# Reading a minibinder's interface with an actinomycete transcriptional regulator

Our starting design is an 88-residue helical minibinder that rests mainly its second and third helices against a transcriptional regulator from Actinomycetes, possibly just one domain of that protein.

Target sequence: MNTTDPPCTPENQRMTPAEFRVAREFLGLSGPWLAAHLGVSDRTQRHWEAGRYPIPDGVRLEIERLQADTAQHVTAHIKHMMDTPAPVMLTYATDEQYHAAHPDSPYPASWHRAVAARVSQEMPGLSIAYPRAEEGDQS

Starting binder: SLIEKLKKILERLKELIDSDSTKEDFEKLRKRLDNLMDEVEDDEEIEVASLIFDIIFRGIISKEKAQAYYDEKKEEIEELFEEIEEEQ

Here is the predicted structure of the unmutated complex.
């Protein structure tokens, strides 16, 4: 058994600033939302994306958890819609609308729209609609 | 001063690692460090704060990982504190 060989430092597993930004954007999460979720200020989050601060490894693990959870939601929607003739997926323009329909969701409406985009890429012919409530955002 | 506040955070972090602390305790300490980041300006301050963040985020996952990283980086953190003090 070797006692000294592997260069297995946790620092080698940090996200790059680009990977962090790309992951956030593909999840449909704003900088401020992600900052709040990670328990840091908007400034700290912006500095991670700019490469001014090293991104902690625990942040990578939480991003990976968010990515995995989101992928499960995408898969679940695809499986549900495969059994539904002429499927329509509801999504939401605002956080208020989204959380009224899904009060236990920790995510913003923009994340749900990103889920919808990914589902529609896998299901040609899927219709995406907002719930009927009011005309646009004039309310 | 900033350096004294950072030292107190590191001391509290060590206490959390060595106790029956919870994930919430580490999250509160993370917030406390983040509140100081407006005062963090030069490269040595950024580096020490980033090392402390790294330990805190590891503690949210596992105290064992936090302890291992703390042990690995303790001397480097102390050297950075000395460098910051010399600039005072």

Helix 2 meets the target from L38 to T44 and reaches its Y53. Helix 3 follows the target's Y53–P56 loop into the helix beyond, and helix 4 adds a salt bridge to the target's E11. Nobody has measured binding here; every structure and effect is a computed prediction. Each round alters the parent, the best design so far.

## F57M

The binder's F57, on helix 3, lies against the target's W48, G58 and V59. Is F57M likely to strengthen binding?

No, it probably weakens it greatly, and no reliable complex emerges. Methionine is hydrophobic too, but a flexible chain may be a poor substitute for a broad, rigid ring.

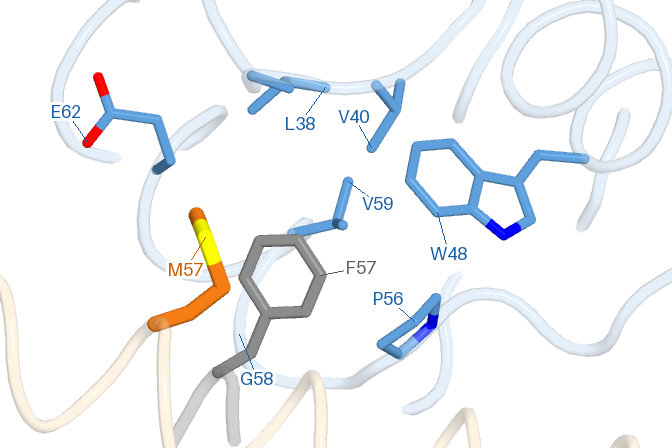
F57M near the target's W48, G58 and V59, with the old side chain gray, the new one orange and target residues blue. Each close-up shows one of several predicted models, with close polar atoms joined by dashes; some don't hold up in repeat predictions, and the text doesn't count them.

## I46F

The binder's I46, also on helix 3, touches the target's Y53. Is the I46F variant predicted to bind worse than the parent?

Yes, worse. The ring still meets Y53 but finds no new partner. The contacts leave the loss unexplained, though compact isoleucine may simply fit better.

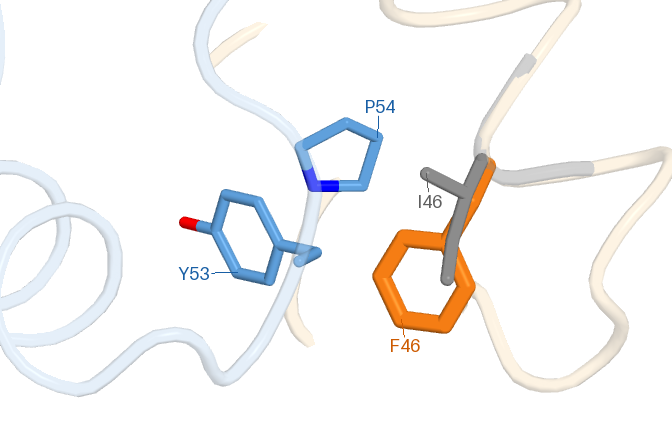
I46F beside the target's Y53 and P54, with the old binder laid onto the new pose.

## S50T

One turn along, the binder's S50 touches the target's P54. Should we rate S50T positive, negative or null for affinity?

Strongly positive, most likely. Threonine reaches the target's P56 as well as P54, and its extra methyl group plausibly fills space against these nonpolar rings. S50T joins the parent.

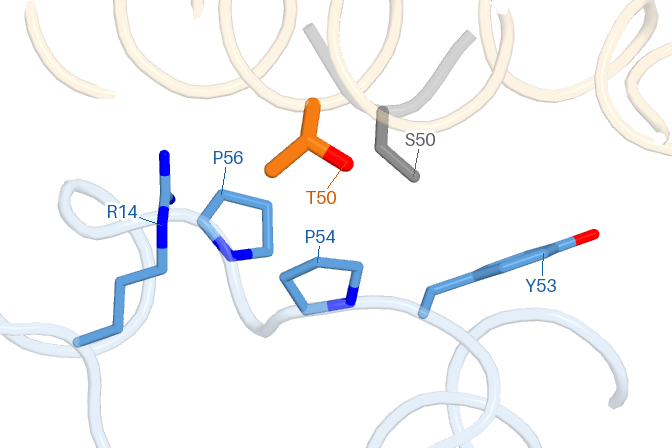
S50T with the target's R14, Y53, P54 and P56.

## D38P

On helix 2, the binder's D38 lies against the target's R43 and forms a salt bridge with it. How is predicted binding affected by D38P?

Positively, and the change is kept. Proline touches R43 without the charge pairing. An exposed salt bridge can be worth little, and proline may steady the local backbone, but the contacts alone do not explain the gain.

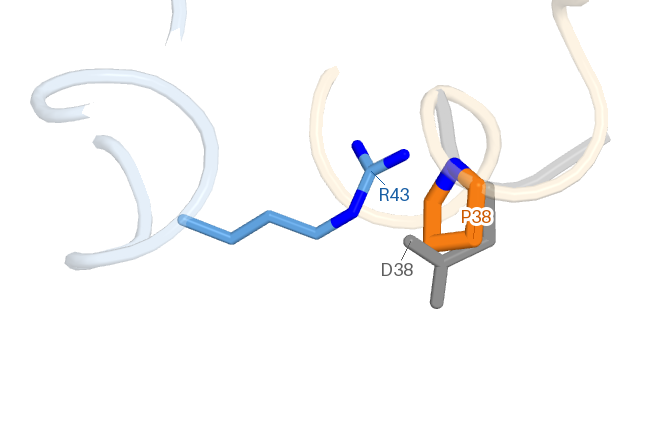
D38P beside the target's R43.

## R30V+D54S+R58I

The binder's R30 hydrogen-bonds to the target's L38 backbone. Its D54 pairs with the target's R14 and bonds to the D57 backbone, while its R58 pairs with the target's D57, touches L61 and sits near the like-charged R60. Would R30V+D54S+R58I be a step backward?

No, a predicted step forward, and all three are carried on. V30 only grazes the target, S54 keeps the backbone bond, and I58 rests on L61. Elsewhere, binder I46 gains target P54 and binder Y69 gains target D57, while binder F57 and I61 lose target W48 and L61, respectively. Relieving repulsion near R60 may help, but no single change can take the credit.

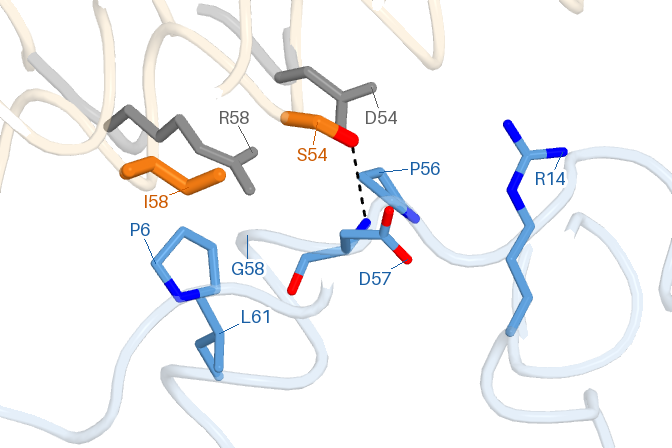
D54S and R58I among the target's R14, P56, D57 and L61.

## E47D

The binder's E47, on helix 3, forms a salt bridge with the target's R14. How would E47D change engagement with the target?

It leaves predicted engagement about the same, so the parent stays. The shorter acid gives up R14 and just brushes the target's P54, suggesting that this bridge contributes little.

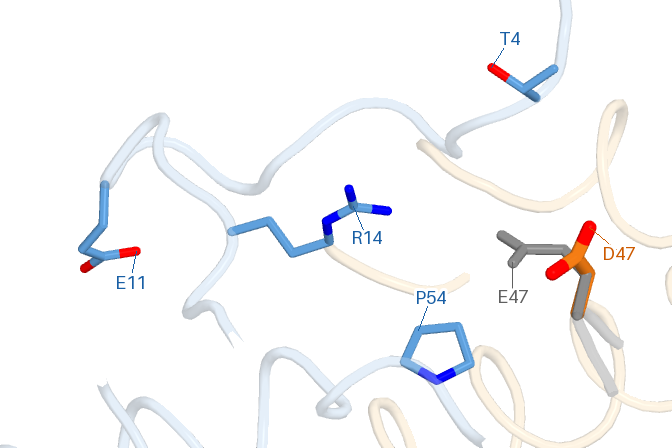
E47D with the target's R14 and P54.

## M37I+I46L+E72F

The binder's M37 touches the target's Y53 and hydrogen-bonds to it through its own backbone. I46 lies on the target's Y53 and P54, while E72, on helix 4, has no lasting partner. Is M37I+I46L+E72F likely to strengthen binding?

No, it probably weakens it. I37 and L46 keep the nonpolar contacts and F72 skims the target's E11, but the backbone bond goes, as does binder P38's contact with target R43. Helix 2 may sit less snugly, though we cannot say which change is responsible.

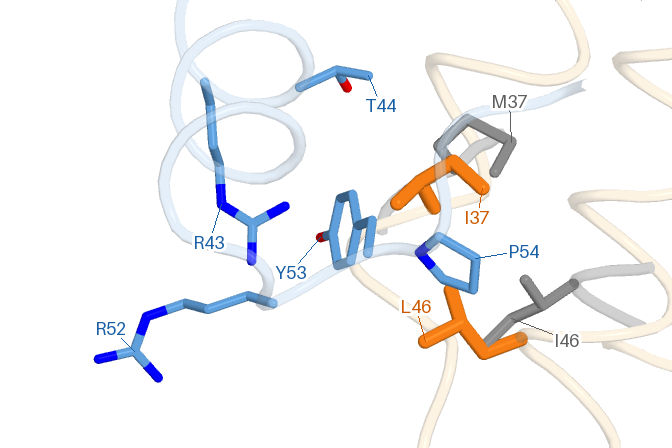
I46L and M37I around the target's R43, Y53 and P54.

## E72M

Now take the binder's unpartnered E72 alone. Is the E72M variant expected to bind worse than the parent?

No, they are comparable, and E72 stays. Methionine finds no regular partner either, and a hydrophobic side chain presumably offers little without a surface to cover.

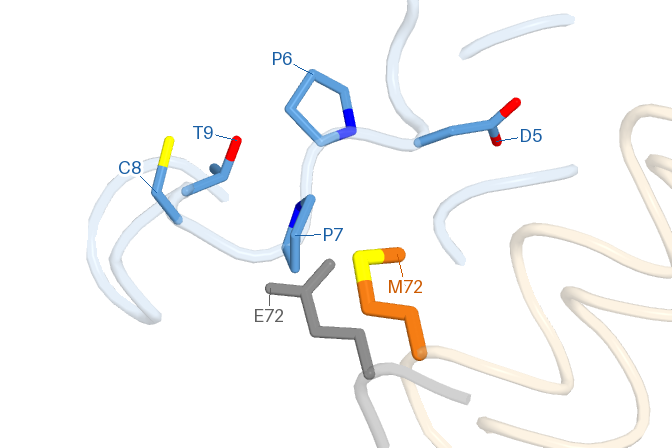
E72M with the target's D5 to T9.

## F57D

In the current parent, F57 lies against the target's L38, G58 and V59. Is F57D positive, negative or null for affinity?

Strongly negative, most likely, with no trustworthy pose. Aspartate removes the ring, as methionine did, and also brings a charge to a nonpolar patch, where shedding its water would be costly.

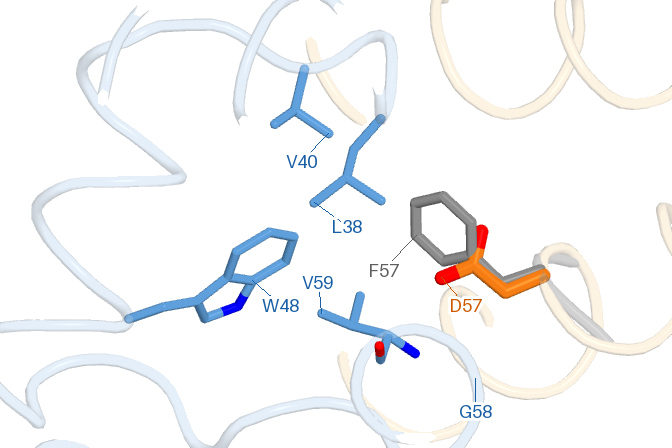
F57D near the target's L38, G58 and V59, with the variant laid onto the earlier design's pose.

## V30Y+I46Y+L51E

The binder's V30 grazes the target's L38 to V40, its I46 covers the target's Y53 and P54, and its L51 brushes the target's R14. How does V30Y+I46Y+L51E affect predicted binding?

Very negatively: the binder can no longer be placed with confidence. A ring at 46 would echo the setback with I46F, but either of the other changes could contribute.

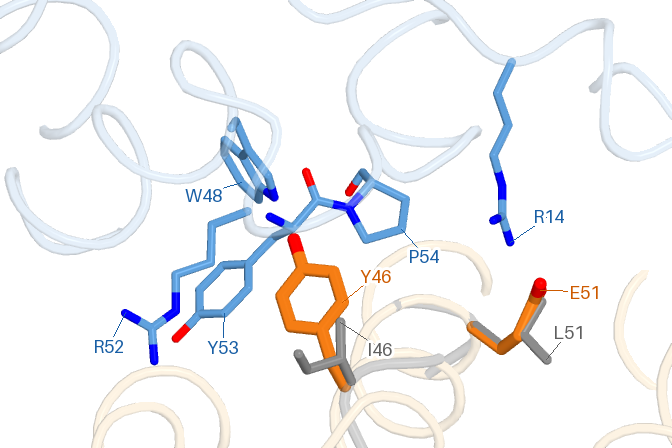
I46Y and L51E near the target's R14, Y53 and P54, with the variant laid onto the earlier design's pose.

## L51F

The binder's L51, on helix 3, has just that light touch on the target's R14. Would L51F be a step backward?

No, in the prediction it is more like standing still, and it is not kept. The ring also merely brushes R14, and binder F53 picks up target W48. Position 51 seems peripheral enough to accept the bulk.

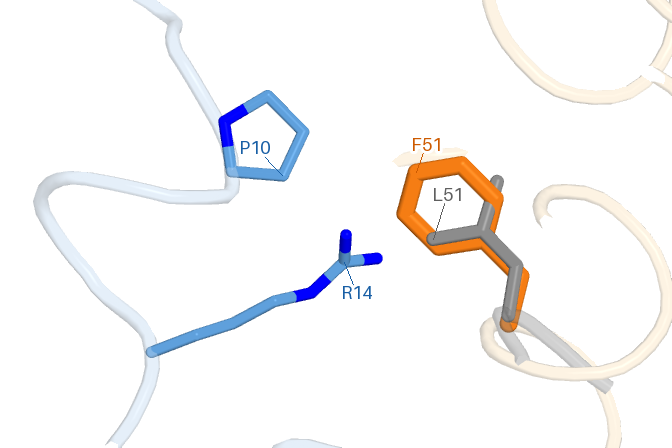
L51F with the target's P10 and R14.

## D34Y

The binder's D34, on helix 2, touches the target's V40 and hydrogen-bonds to the S41 backbone and the S41 and T44 side chains. How would D34Y change engagement?

It sharply weakens predicted engagement, leaving no dependable pose. A small carboxylate suits this cluster of hydrogen-bond donors, and tyrosine is probably too large to take its place.

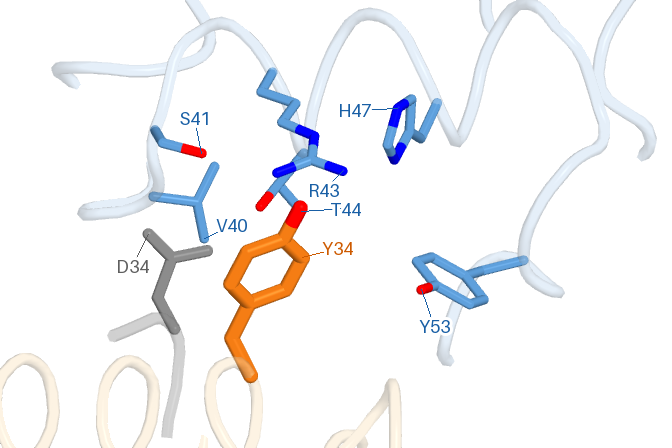
D34Y by the target's V40, S41 and T44.

## I46Q+F57A+I61M

The binder's I46 covers the target's Y53 and P54, its F57 meets the target's L38, G58 and V59, and its I61 has no consistent contact. Is I46Q+F57A+I61M likely to strengthen binding?

No, it probably weakens it greatly. Q46 adds a bond to the target's R52 backbone, M61 skims its E62 and R65, and binder T50 reaches target R14, yet A57 retains only G58. Given the other changes at 57, the missing ring is the leading suspect, though it is not isolated here.

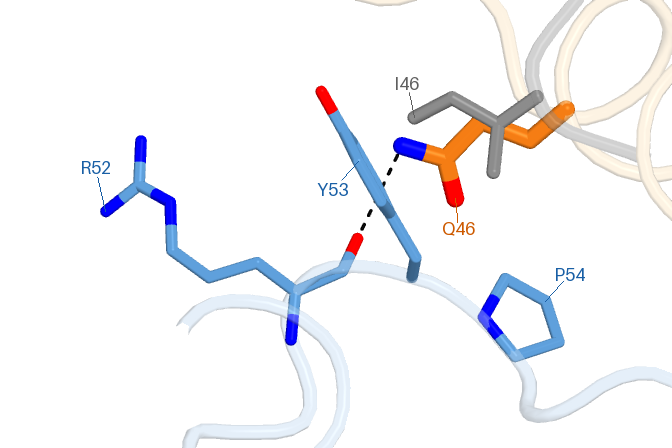
I46Q with the target's R52, Y53 and P54.

## K65E

The binder's K65, on helix 4, makes no persistent contact with the target. Is the K65E variant predicted to bind worse than the parent?

No, they are comparable, and the parent stands. Glutamate is equally unengaged, which probably explains why reversing the charge matters so little.

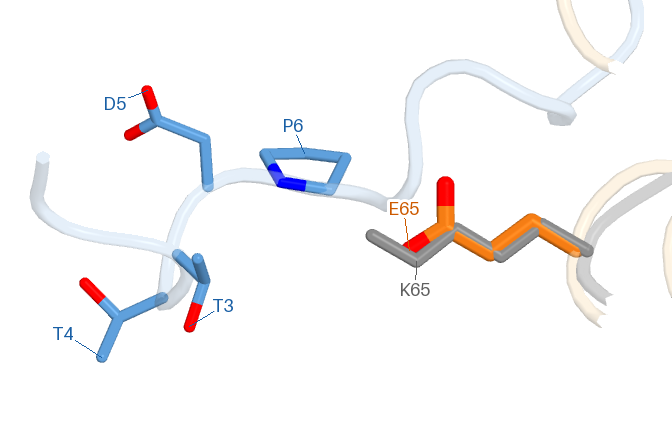
K65E with the target's T3 to P6.

## Y69D

The binder's Y69, on helix 4, leans on the target's D57 and hydrogen-bonds to it. Do we rate Y69D positive, negative or null for affinity?

Null, most likely, so Y69 stays. Aspartate lets go of the target, and binder S54 loses its backbone bond. Meanwhile binder K73 pairs with target D57 and binder F57 regains target W48, which may compensate.

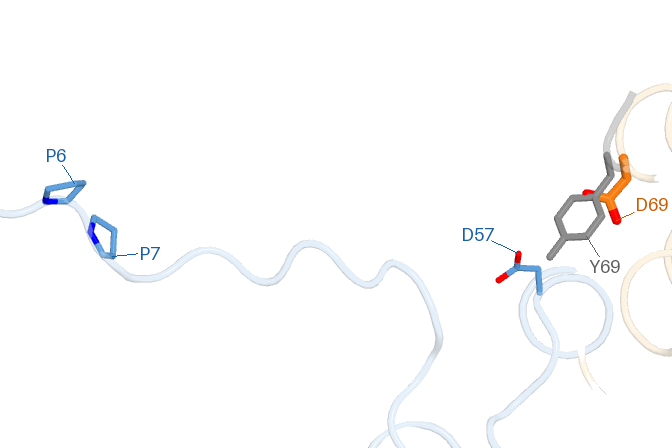
Y69D with the target's P6, P7 and D57.

## K31T

The binder's K31, on helix 2, lightly touches the target's G39. How is predicted binding affected by K31T?

It isn't, really, and the change is dropped. Threonine hydrogen-bonds to the G39 backbone, but such a bond at the rim may only replace one with water.

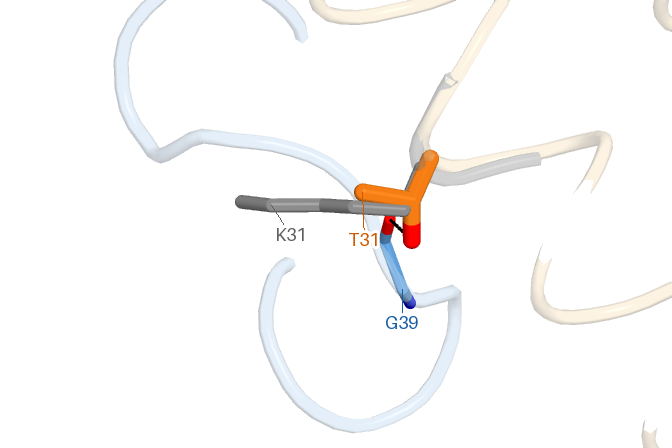
K31T beside the target's G39.

## D34N+P38D+F53I

The binder's D34 bonds to the target's S41 and T44, its P38 touches the target's R43, and its F53 rests on the target's P56. Would D34N+P38D+F53I be a step backward?

Yes, predicted binding worsens. N34 loses the bond to the S41 side chain, D38 restores the R43 salt bridge, I53 still meets P56, and binder S54 gains a bond to the target's G58 backbone. Undoing the helpful proline and neutralizing position 34 are both plausible costs, but we cannot separate the three changes.

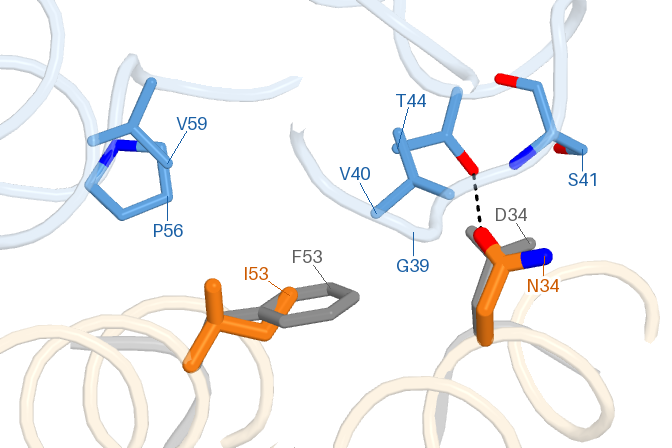
D34N and F53I with the target's V40, S41, T44 and P56.

## I58M

The binder's I58, on helix 3, rests against the target's L61. How would I58M change engagement?

It leaves predicted engagement essentially unchanged, and I58 stays. Methionine adds the target's D57 and G58, and binder I61 returns to target L61. Either hydrophobic side chain seems adequate, and the wider contact brings no evident gain.

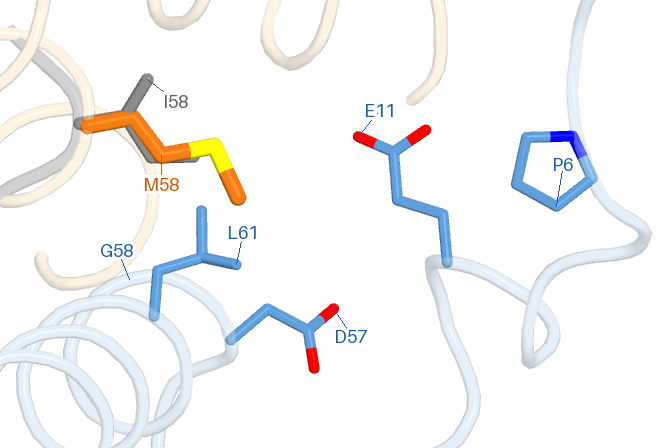
I58M with the target's D57, G58 and L61.

## D34Q

Consider again the binder's D34, which touches the target's V40 and bonds to its S41 and T44. Is D34Q likely to strengthen binding?

No, it probably weakens it greatly. Glutamine makes the same hydrogen bonds, but the pose shifts and binder P38 leaves target R43. The longer, neutral side chain may keep those bonds only by displacing the binder.

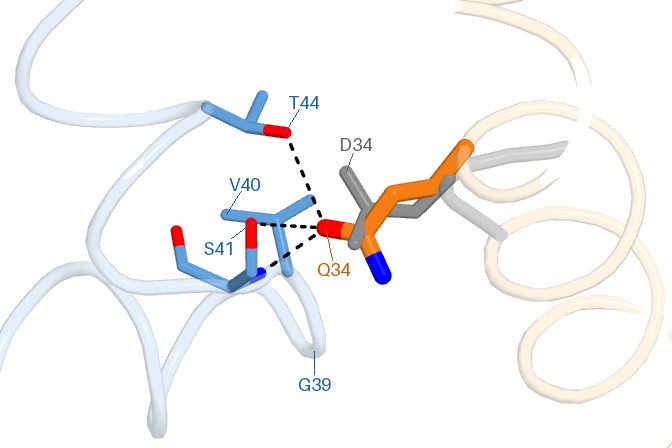
D34Q with the target's V40, S41 and T44.

## What this target wants

The best design carries R30V+D38P+S50T+D54S+R58I. Its modelled interface is confident, and its predicted binding is far better than the start's.

Final binder: SLIEKLKKILERLKELIDSDSTKEDFEKLVKRLDNLMPEVEDDEEIEVATLIFSIIFIGIISKEKAQAYYDEKKEEIEELFEEIEEEQ

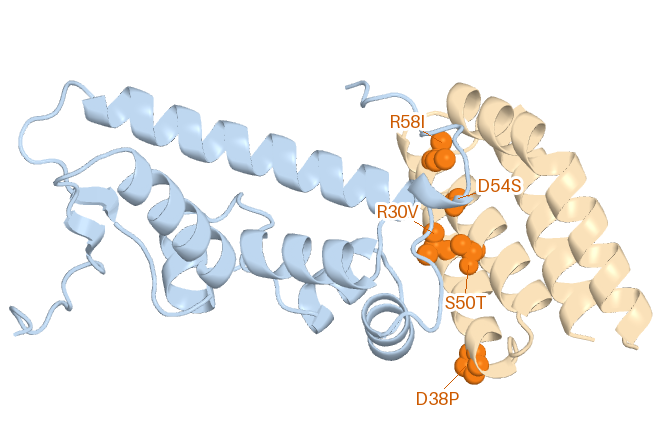
The whole final complex, with the target pale blue, the binder pale orange and side chains that differ from the start as orange spheres.

The predictions favor a short acid at binder position 34, facing the target's S41 and T44, and a phenylalanine ring at 57, over its L38, G58 and V59. Along the target's Y53–P56 loop, they favor a close nonpolar fit, with threonine at binder position 50, isoleucine at 46, and M37 and F53 alongside. Proline is preferred to aspartate at 38, opposite the target's R43. Serine at 54 and isoleucine at 58 succeed as a set with V30, and methionine serves about as well at 58.

The predictions argue against removing the ring at 57, putting one at 46, or replacing D34 with something longer or bulkier. The changes tried singly at binder positions 31, 47, 51, 65, 69 and 72 make little difference. For this target, modelled binding appears to depend more on side chains of the right size and shape than on extra salt bridges or hydrogen bonds at the rim.